# Designing a nanobody against the thioesterase YigI

The target is the medium/long-chain acyl-CoA thioesterase YigI from Flavobacteriia: MTPEKKELIVASFNRSETLKFYNASLVECKTDFISIKIPKQQMMTRKHGMFNGAMIASLVDVSSGYAAVSHYDDDCYVVTVELKVNYLRPALGDYLLSKAYVIKGGKKISTIRTEIFTVDEKTSKETHVATSLVTMMRIK

The starting nanobody, numbered sequentially like the target: QLQLVESGGGLVQAGGSMRLSCAASGSIISSLMGWHRQAPGKQRELVAAILLGGTKYDDSVKGRFTISRDNTKNTVYLQMNSLKVEDTAVYYCAREPSVFLPRIYWGQGTQVTVSS

Predicted structure:
């Protein structure tokens, strides 16, 4: 990834009011790989302290979009065509951690595998809570 | 294209209350909606935000301001109670429909003036 492309992604990430709402952090930013952290906040959890499924799906969408953007060298703009999430385990850790991998980046269509973990801050143990397959389309 | 129209601003005495409204020309259900304010000579700052029923507030307004939405009217509200002179600003409604769209939509702003 060029320094210029990384600056574009970081600037876009930092401007987003949605990502500020989540207190999101960009953990890793490489060509074809994006990792984002979201700490637990009461407003986005179920009554038993689990991250709710809508929050997990939102993180899948955001992480997959930045992964698709990272595939291209120029300033680009993507939309989500399809997103499928399978929820594997209760999301009980202290923060969510996404790992989004570009499986295939075509001229317009990208296929992304995005895995979601909860992380226990005391032990650093990752629990795999969701797996997803996402189709992104470049429109600029 | 989405339009946002703020209303409800004006002059109010310190300790008073005021309700701002933001009418959107289209659906706001899945969008992050927010109120920002800009005092003279200062940068625009977030006051309150709402997304999927979750809310967030700047520390200076917690307990005094409440953001809410009516999805059937595509309208967002800011109830402002116990107003202080330092709350004087132009208040802007904001909408971010998607992180990957390079645009936050802004209303024109409505002036709120709190007199001592």
């Amino acid at each position: 990834m060029t320094p210029e492309k990384k600056e574009l992604i970081v600037a876009s990430f930092n401007r987003s009011e949605t990502l500020k709402f989540y207190n999101a952090s960009l953990v890793e930013c490489k060509t074809d790989f994006i990792s984002i952290k979201i700490p637990k906040q009461q407003m986005m959890t179920r009554k038993h302290g689990m991250f709710n499924g809508a929050m997990i799906a939102s993180l899948v969408d955001v992480s997959s979009g930045y992964a698709a953007v990272s595939h291209y060298d120029d300033d680009c703009y993507v939309v989500t065509v399809e997103l499928k999430v399978n929820y594997l385990r209760p999301a009980l850790g202290d923060y969510l951690l996404s790992k989004a991998y570009v499986i295939k980046g075509g001229k317009k269509i990208s296929t992304i595998r995005t895995e979601i973990f909860t992380v226990d801050e005391k032990t650093s143990k990752e629990t795999h809570v969701a797996t997803s397959l996402v189709t992104m389309m470049r429109i600029k | 294209q989405l339009q946002l129209v703020e209303s409800g601003g004006g002059l109010v005495q310190a300790g008073g209350s005021m309700r701002l409204s933001c009418a959107a020309s289209g659906s706001i259900i899945s969008s992050l909606m927010g109120w920002h304010r800009q005092a003279p000579g200062k940068q625009r700052e977030l006051v309150a935000a709402i997304l999927l029923g979750g809310t967030k507030y700047d520390d200076s307004v917690k307990g005094r301001f409440t953001i809410s939405r009516d999805n059937t009217k595509n309208t967002v509200y800011l109830q402002m109670n116990s107003l202080k002179v330092e709350d004087t600003a132009v208040y802007y409604c904001a909408r971010e429909p998607s992180v990957f769209l390079p645009r936050i939509y802004w209303g024109q702003g409505t002036q709120v003036t709190v007199s001592s």

Every structure and binding effect described here is computed, not measured.

1. The substitution p.Ile104Thr changes a CDR3 residue that only grazes target Arg15 and Glu17. With it, the predicted association with the target deteriorates. No reliable pose emerges, and such light contacts do not explain the loss.

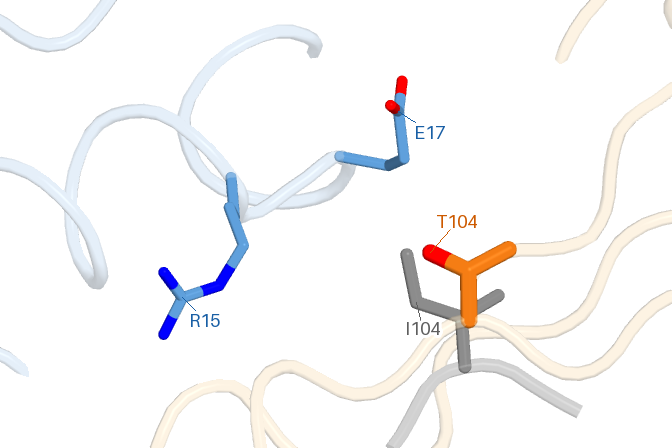
p.Ile104Thr beside target Arg15 and Glu17, with the old side chain gray, the new one orange and target residues blue. Each close-up shows one of several predicted models, with close polar atoms joined by dashes; some don't hold up in repeat predictions, and the text doesn't count them.

2. In CDR1, p.Leu32Ile reshapes a side chain resting on target Glu17 and Phe21. The thing to know about it is that it greatly weakens the predicted interaction. The binder has no convincing placement. Both residues are hydrophobic, so branching next to the backbone may be the problem.

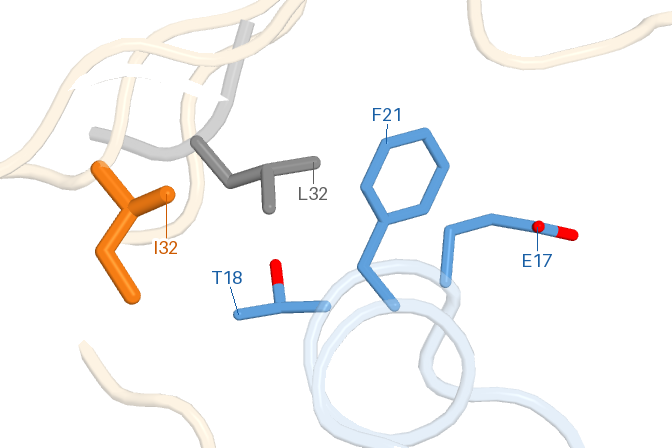
p.Leu32Ile with target Glu17, Thr18 and Phe21.

3. In CDR3, p.Glu96Thr removes a carboxylate that hydrogen-bonds to target Ser16 and Thr18 and to the backbone of Glu17 and Thr18. Given this substitution, the variant is expected to fall far short of the running best in binding. Its pose is uncertain; threonine is probably too short to rebuild that network.

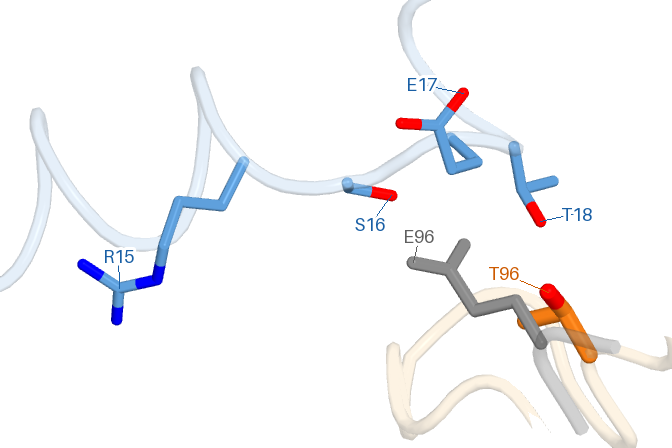
p.Glu96Thr with target Arg15, Ser16, Glu17 and Thr18.

4. Next, p.Val99Asp puts a charge where CDR3 meets target Ser16, Thr18, Leu19, Val62 and Tyr66. When it is introduced, predicted binding is essentially unchanged, and valine stays. Asp99 just brushes target Asp61, binder Phe100 trades Asp61 for target Val69, and binder Pro102 leaves target Tyr77. The loop seems able to absorb the change by shifting.

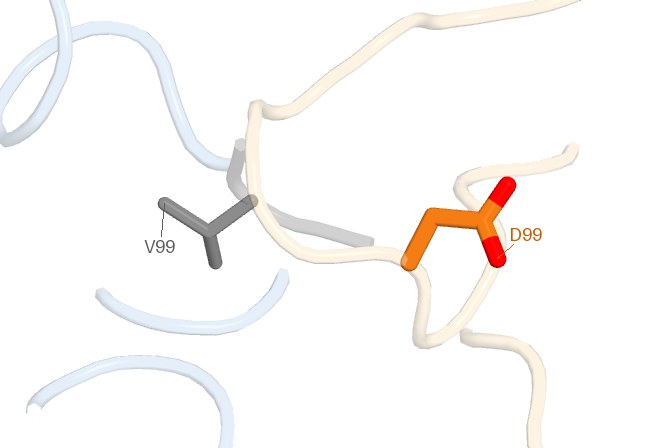
p.Val99Asp, with the old binder laid onto the new pose.

5. The combination p.Leu32His + p.Glu96Asn + p.Phe100Glu alters the CDR1 contact with target Glu17 and Phe21, the CDR3 hydrogen-bond network, and a CDR3 ring lying against target Asp61, Val62, Gly65, Tyr66 and Val78. If it is introduced, the predicted verdict for binding is severe impairment. No dependable pose results. A charge in that largely nonpolar patch could be costly, but the blame cannot be apportioned.

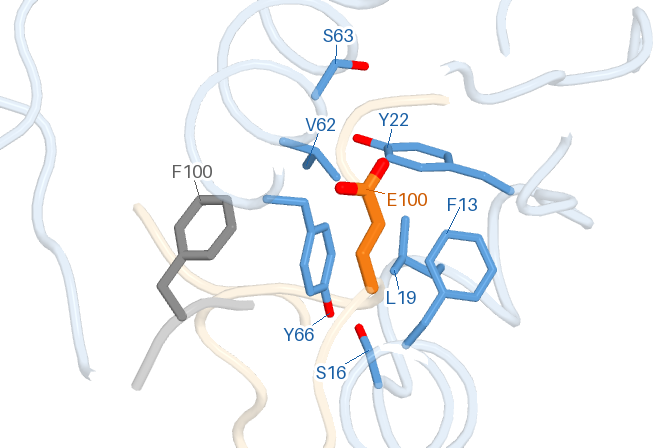
p.Phe100Glu laid onto the earlier pose, near target residues including Leu19, Val62 and Tyr66.

6. In CDR3, p.Glu96Asn + p.Phe100Tyr + p.Pro102Met changes the same network and ring, plus a proline touching target Tyr77. Together, these changes sharply decrease predicted affinity, leaving the pose unresolved. Losing Glu96 may be enough, as variant 3 suggests, so the other two cannot be judged.

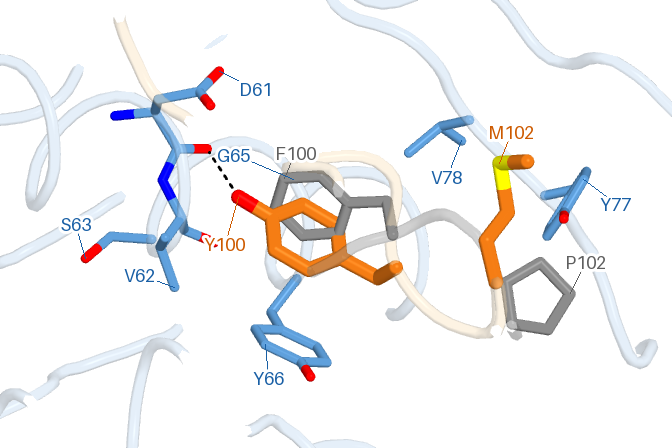
p.Phe100Tyr + p.Pro102Met near target residues including Val62, Tyr66 and Tyr77.

7. In CDR2, p.Ile50Asp replaces a residue in marginal contact with target Phe21. With aspartate here, the modelled association deteriorates badly, and no clear pose remains. The contact explains little; the isoleucine may instead support the nanobody's own structure.

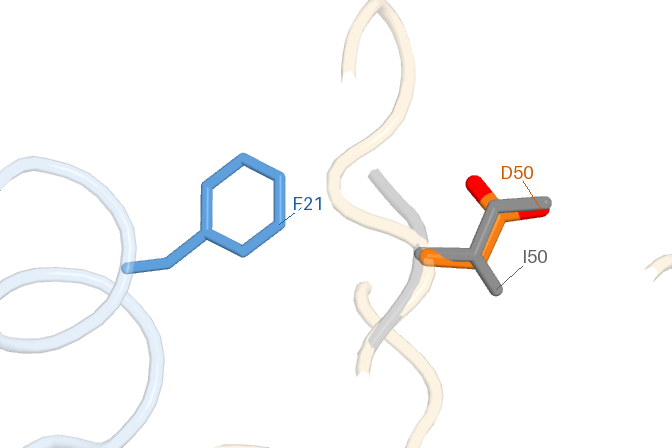
p.Ile50Asp laid onto the earlier pose, beside target Phe21.

8. Next door, p.Ala49Leu enlarges a CDR2 residue that sits against target Phe21. This greatly weakens the predicted interaction. The binder cannot be placed reliably, perhaps because leucine takes up room that the target's ring needs.

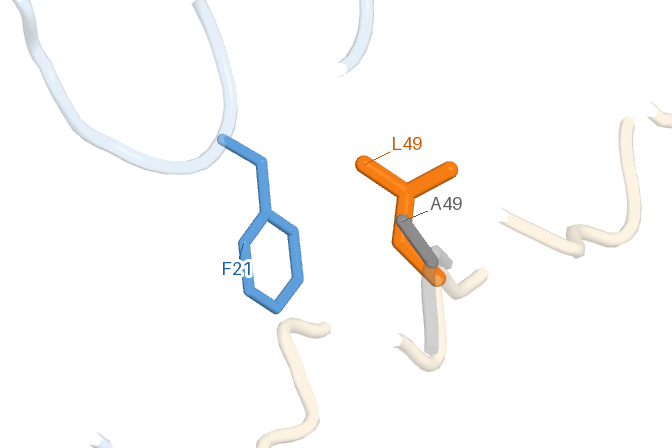
p.Ala49Leu beside target Phe21.

9. Back in CDR1, p.Leu32Ala trims the side chain touching target Glu17 and Phe21. Given this substitution, the variant is expected to bind far less well than the running best. There is no trustworthy pose, but a methyl group probably cannot reach far enough to cover the ring.

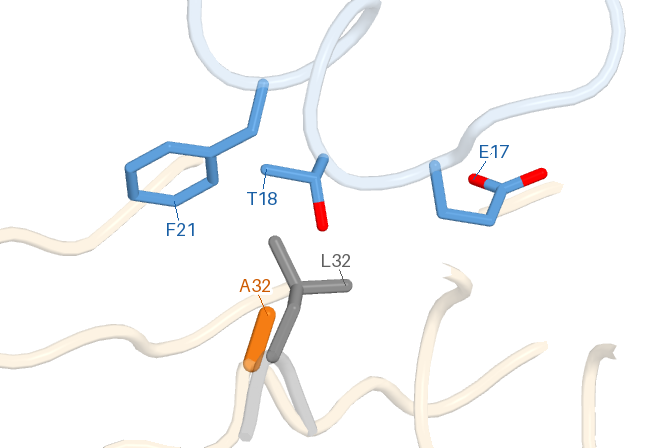
p.Leu32Ala laid onto the earlier pose, with target Glu17, Thr18 and Phe21.

10. In CDR3, p.Pro102Gly removes the proline resting on target Tyr77. When it is introduced, predicted binding improves, and this variant becomes the running best. The Gly102 backbone hydrogen-bonds to target Arg15. Binder Phe100 gains target Ile139 and binder Leu101 gains target Val62, while binder Val99 leaves target Ser16, Thr18 and Leu19. Glycine's flexibility probably lets the loop settle differently.

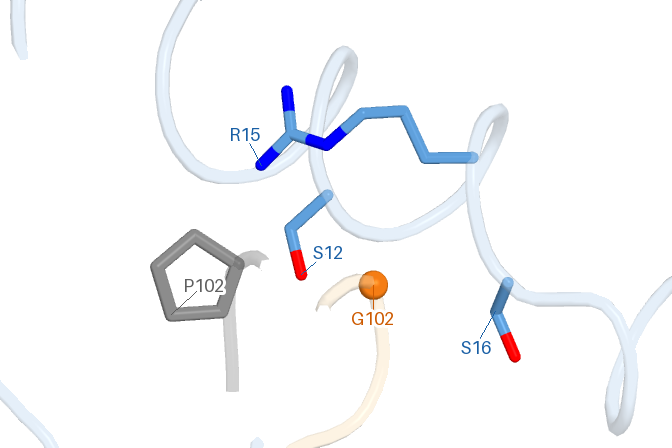
p.Pro102Gly with target Ser12, Arg15 and Ser16, the old binder laid onto the new pose.

11. Also in CDR3, p.Ser98Val replaces a serine that skims target Asp61. If it is introduced, the computed verdict for binding is a large impairment, with no settled pose. That faint contact does not account for it; a branched side chain may disturb the loop's shape.

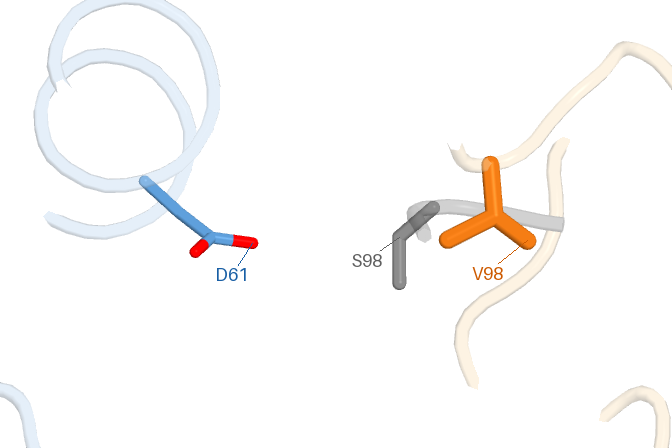
p.Ser98Val laid onto the earlier pose, beside target Asp61.

12. In CDR2, p.Leu51Val shortens a side chain spanning target Phe21 and Tyr22. Within the binder, this change decreases predicted affinity. Val51 keeps Phe21 but loses Tyr22, suggesting that leucine's length is needed to reach both rings.

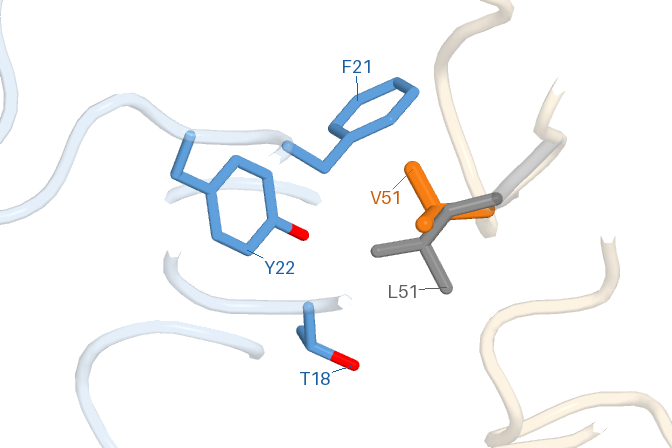
p.Leu51Val with target Thr18, Phe21 and Tyr22.

13. The substitution p.Val99Ile adds a carbon to a CDR3 residue that now lies against target Val79. With it, the predicted association seems to hold, and the running best is unchanged. Ile99 only grazes target Val78 and Val79. As with aspartate, the position appears tolerant.

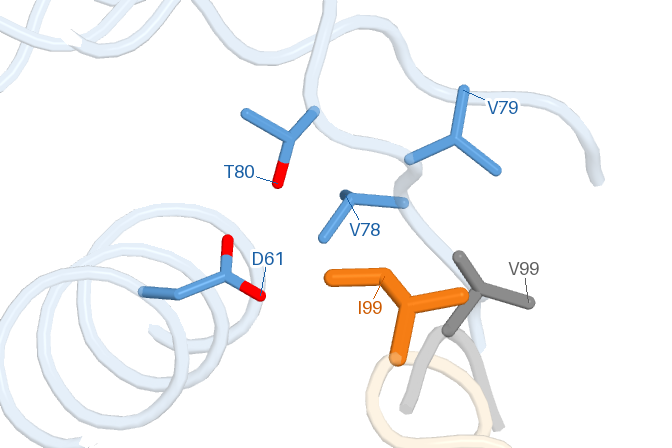
p.Val99Ile with target Asp61, Val78, Val79 and Thr80.

14. In CDR2, p.Gly54Met adds a side chain where glycine scarcely reaches target Phe21 and Met43. The thing to know about it is that it greatly strengthens the predicted interaction, and it is carried forward. Met54 nestles against target Phe21, Met43, Met44 and Met55. Its flexible, nonpolar chain likely fills a hydrophobic space that glycine leaves empty.

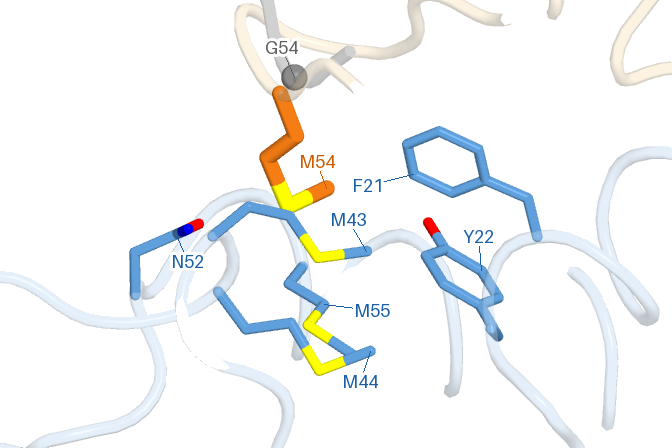
p.Gly54Met near target residues including Phe21, Met43, Met44 and Met55.

15. Nearby, p.Lys56Gln replaces a CDR2 lysine that lies on target Phe21 and hydrogen-bonds to its backbone and to target Asn23 and Gln41. Given this substitution, the variant is expected to fall short of the running best in binding. Gln56 keeps most of these contacts and adds target Met43, but loses Asn23. Lysine's reach and charged tip probably serve this polar cluster better.

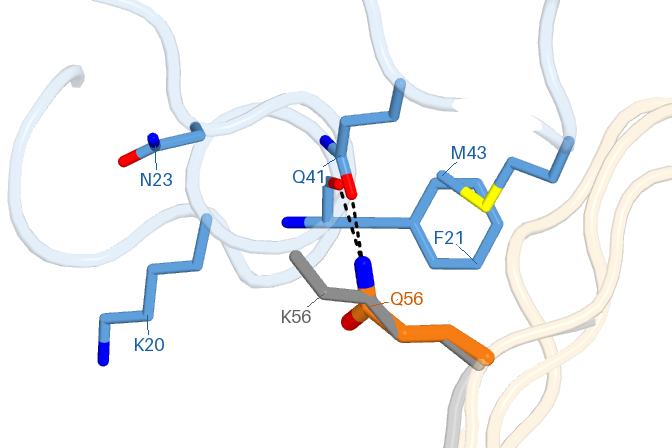
p.Lys56Gln with target Lys20, Phe21, Asn23, Gln41 and Met43.

16. At the same position, p.Lys56His offers a ring to the lysine's target partners, Phe21, Asn23 and Gln41. When it is introduced, predicted binding is much weakened. His56 still touches Phe21 but makes none of the hydrogen bonds, and binder Leu101 picks up target Tyr66. The steeper fall than with glutamine suggests that those bonds matter.

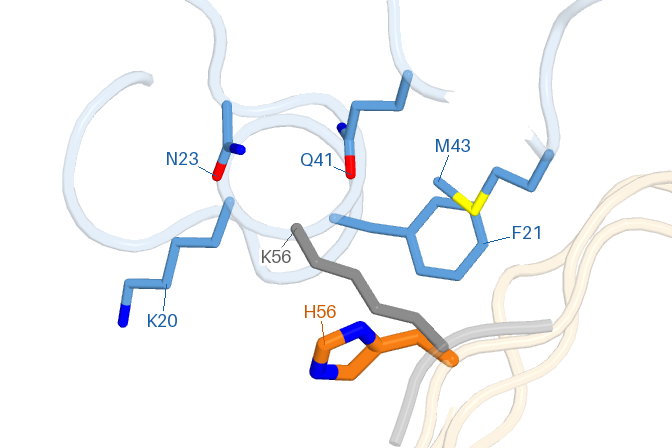
p.Lys56His with target Lys20, Phe21, Asn23, Gln41 and Met43.

17. The combination p.Leu32Tyr + p.Leu101Pro + p.Arg103Lys spans CDR1 and CDR3. Beforehand, Leu32 touches target Glu17, Thr18 and Phe21; Leu101 touches target Thr18 and Val62 and hydrogen-bonds through its backbone to target Ser12; and Arg103 hydrogen-bonds to target Tyr77. If all three are introduced, the predicted verdict for binding is improvement, giving a new running best. Tyr32 keeps Glu17 and Phe21, Pro101 rests on Tyr77, and Lys103 has no stable target partner. Binder Leu52 gains target Ala54, and binder Val99 regains target Thr18 and Leu19. Binder Phe100, Gly102 and Ile104 lose target Ile139, Arg15 and Glu17, respectively. CDR3 appears to reseat, but no single substitution can take the credit.

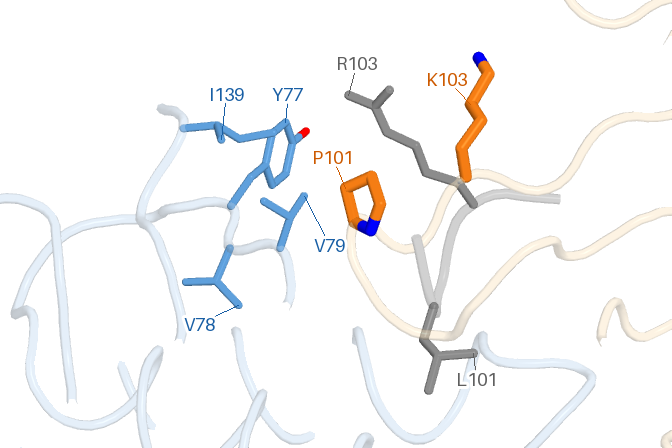
p.Leu101Pro + p.Arg103Lys with target Tyr77, Val78, Val79 and Ile139, the old binder laid onto the new pose.

The best design overall carries p.Leu32Tyr + p.Gly54Met + p.Leu101Pro + p.Pro102Gly + p.Arg103Lys. Its interface is modelled with confidence, and it is predicted to bind far better than the start.

Its sequence is: QLQLVESGGGLVQAGGSMRLSCAASGSIISSYMGWHRQAPGKQRELVAAILLGMTKYDDSVKGRFTISRDNTKNTVYLQMNSLKVEDTAVYYCAREPSVFPGKIYWGQGTQVTVSS

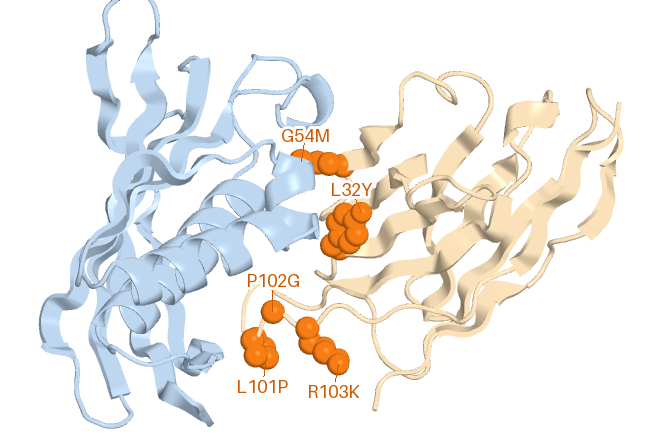
The final complex, with the target pale blue, the binder pale orange and side chains that differ from the start as orange spheres.

The predictions favor a binder that closely surrounds target Phe21. That means a small Ala49, a Leu51 long enough to reach target Tyr22, and Met54 extending into the target's methionine cluster. Binder position 32 takes leucine, or tyrosine alongside the accompanying CDR3 changes. Two polar anchors are also favored: Glu96 for target Ser16 through Thr18, and Lys56 for target Asn23, Gln41 and the nearby backbone.

In CDR3, the favored arrangement puts Phe100 against target Val62, Gly65, Tyr66 and Val78, with Pro101 on target Tyr77 and a flexible Gly102 next to it. Binder position 99 is forgiving. The predictions argue against shortening either anchor or Leu51, enlarging Ala49, or putting isoleucine or alanine at position 32. They also warn against treating light contact as permission to substitute, since binder Ile50, Ser98 and Ile104 all fare better than the replacements tried.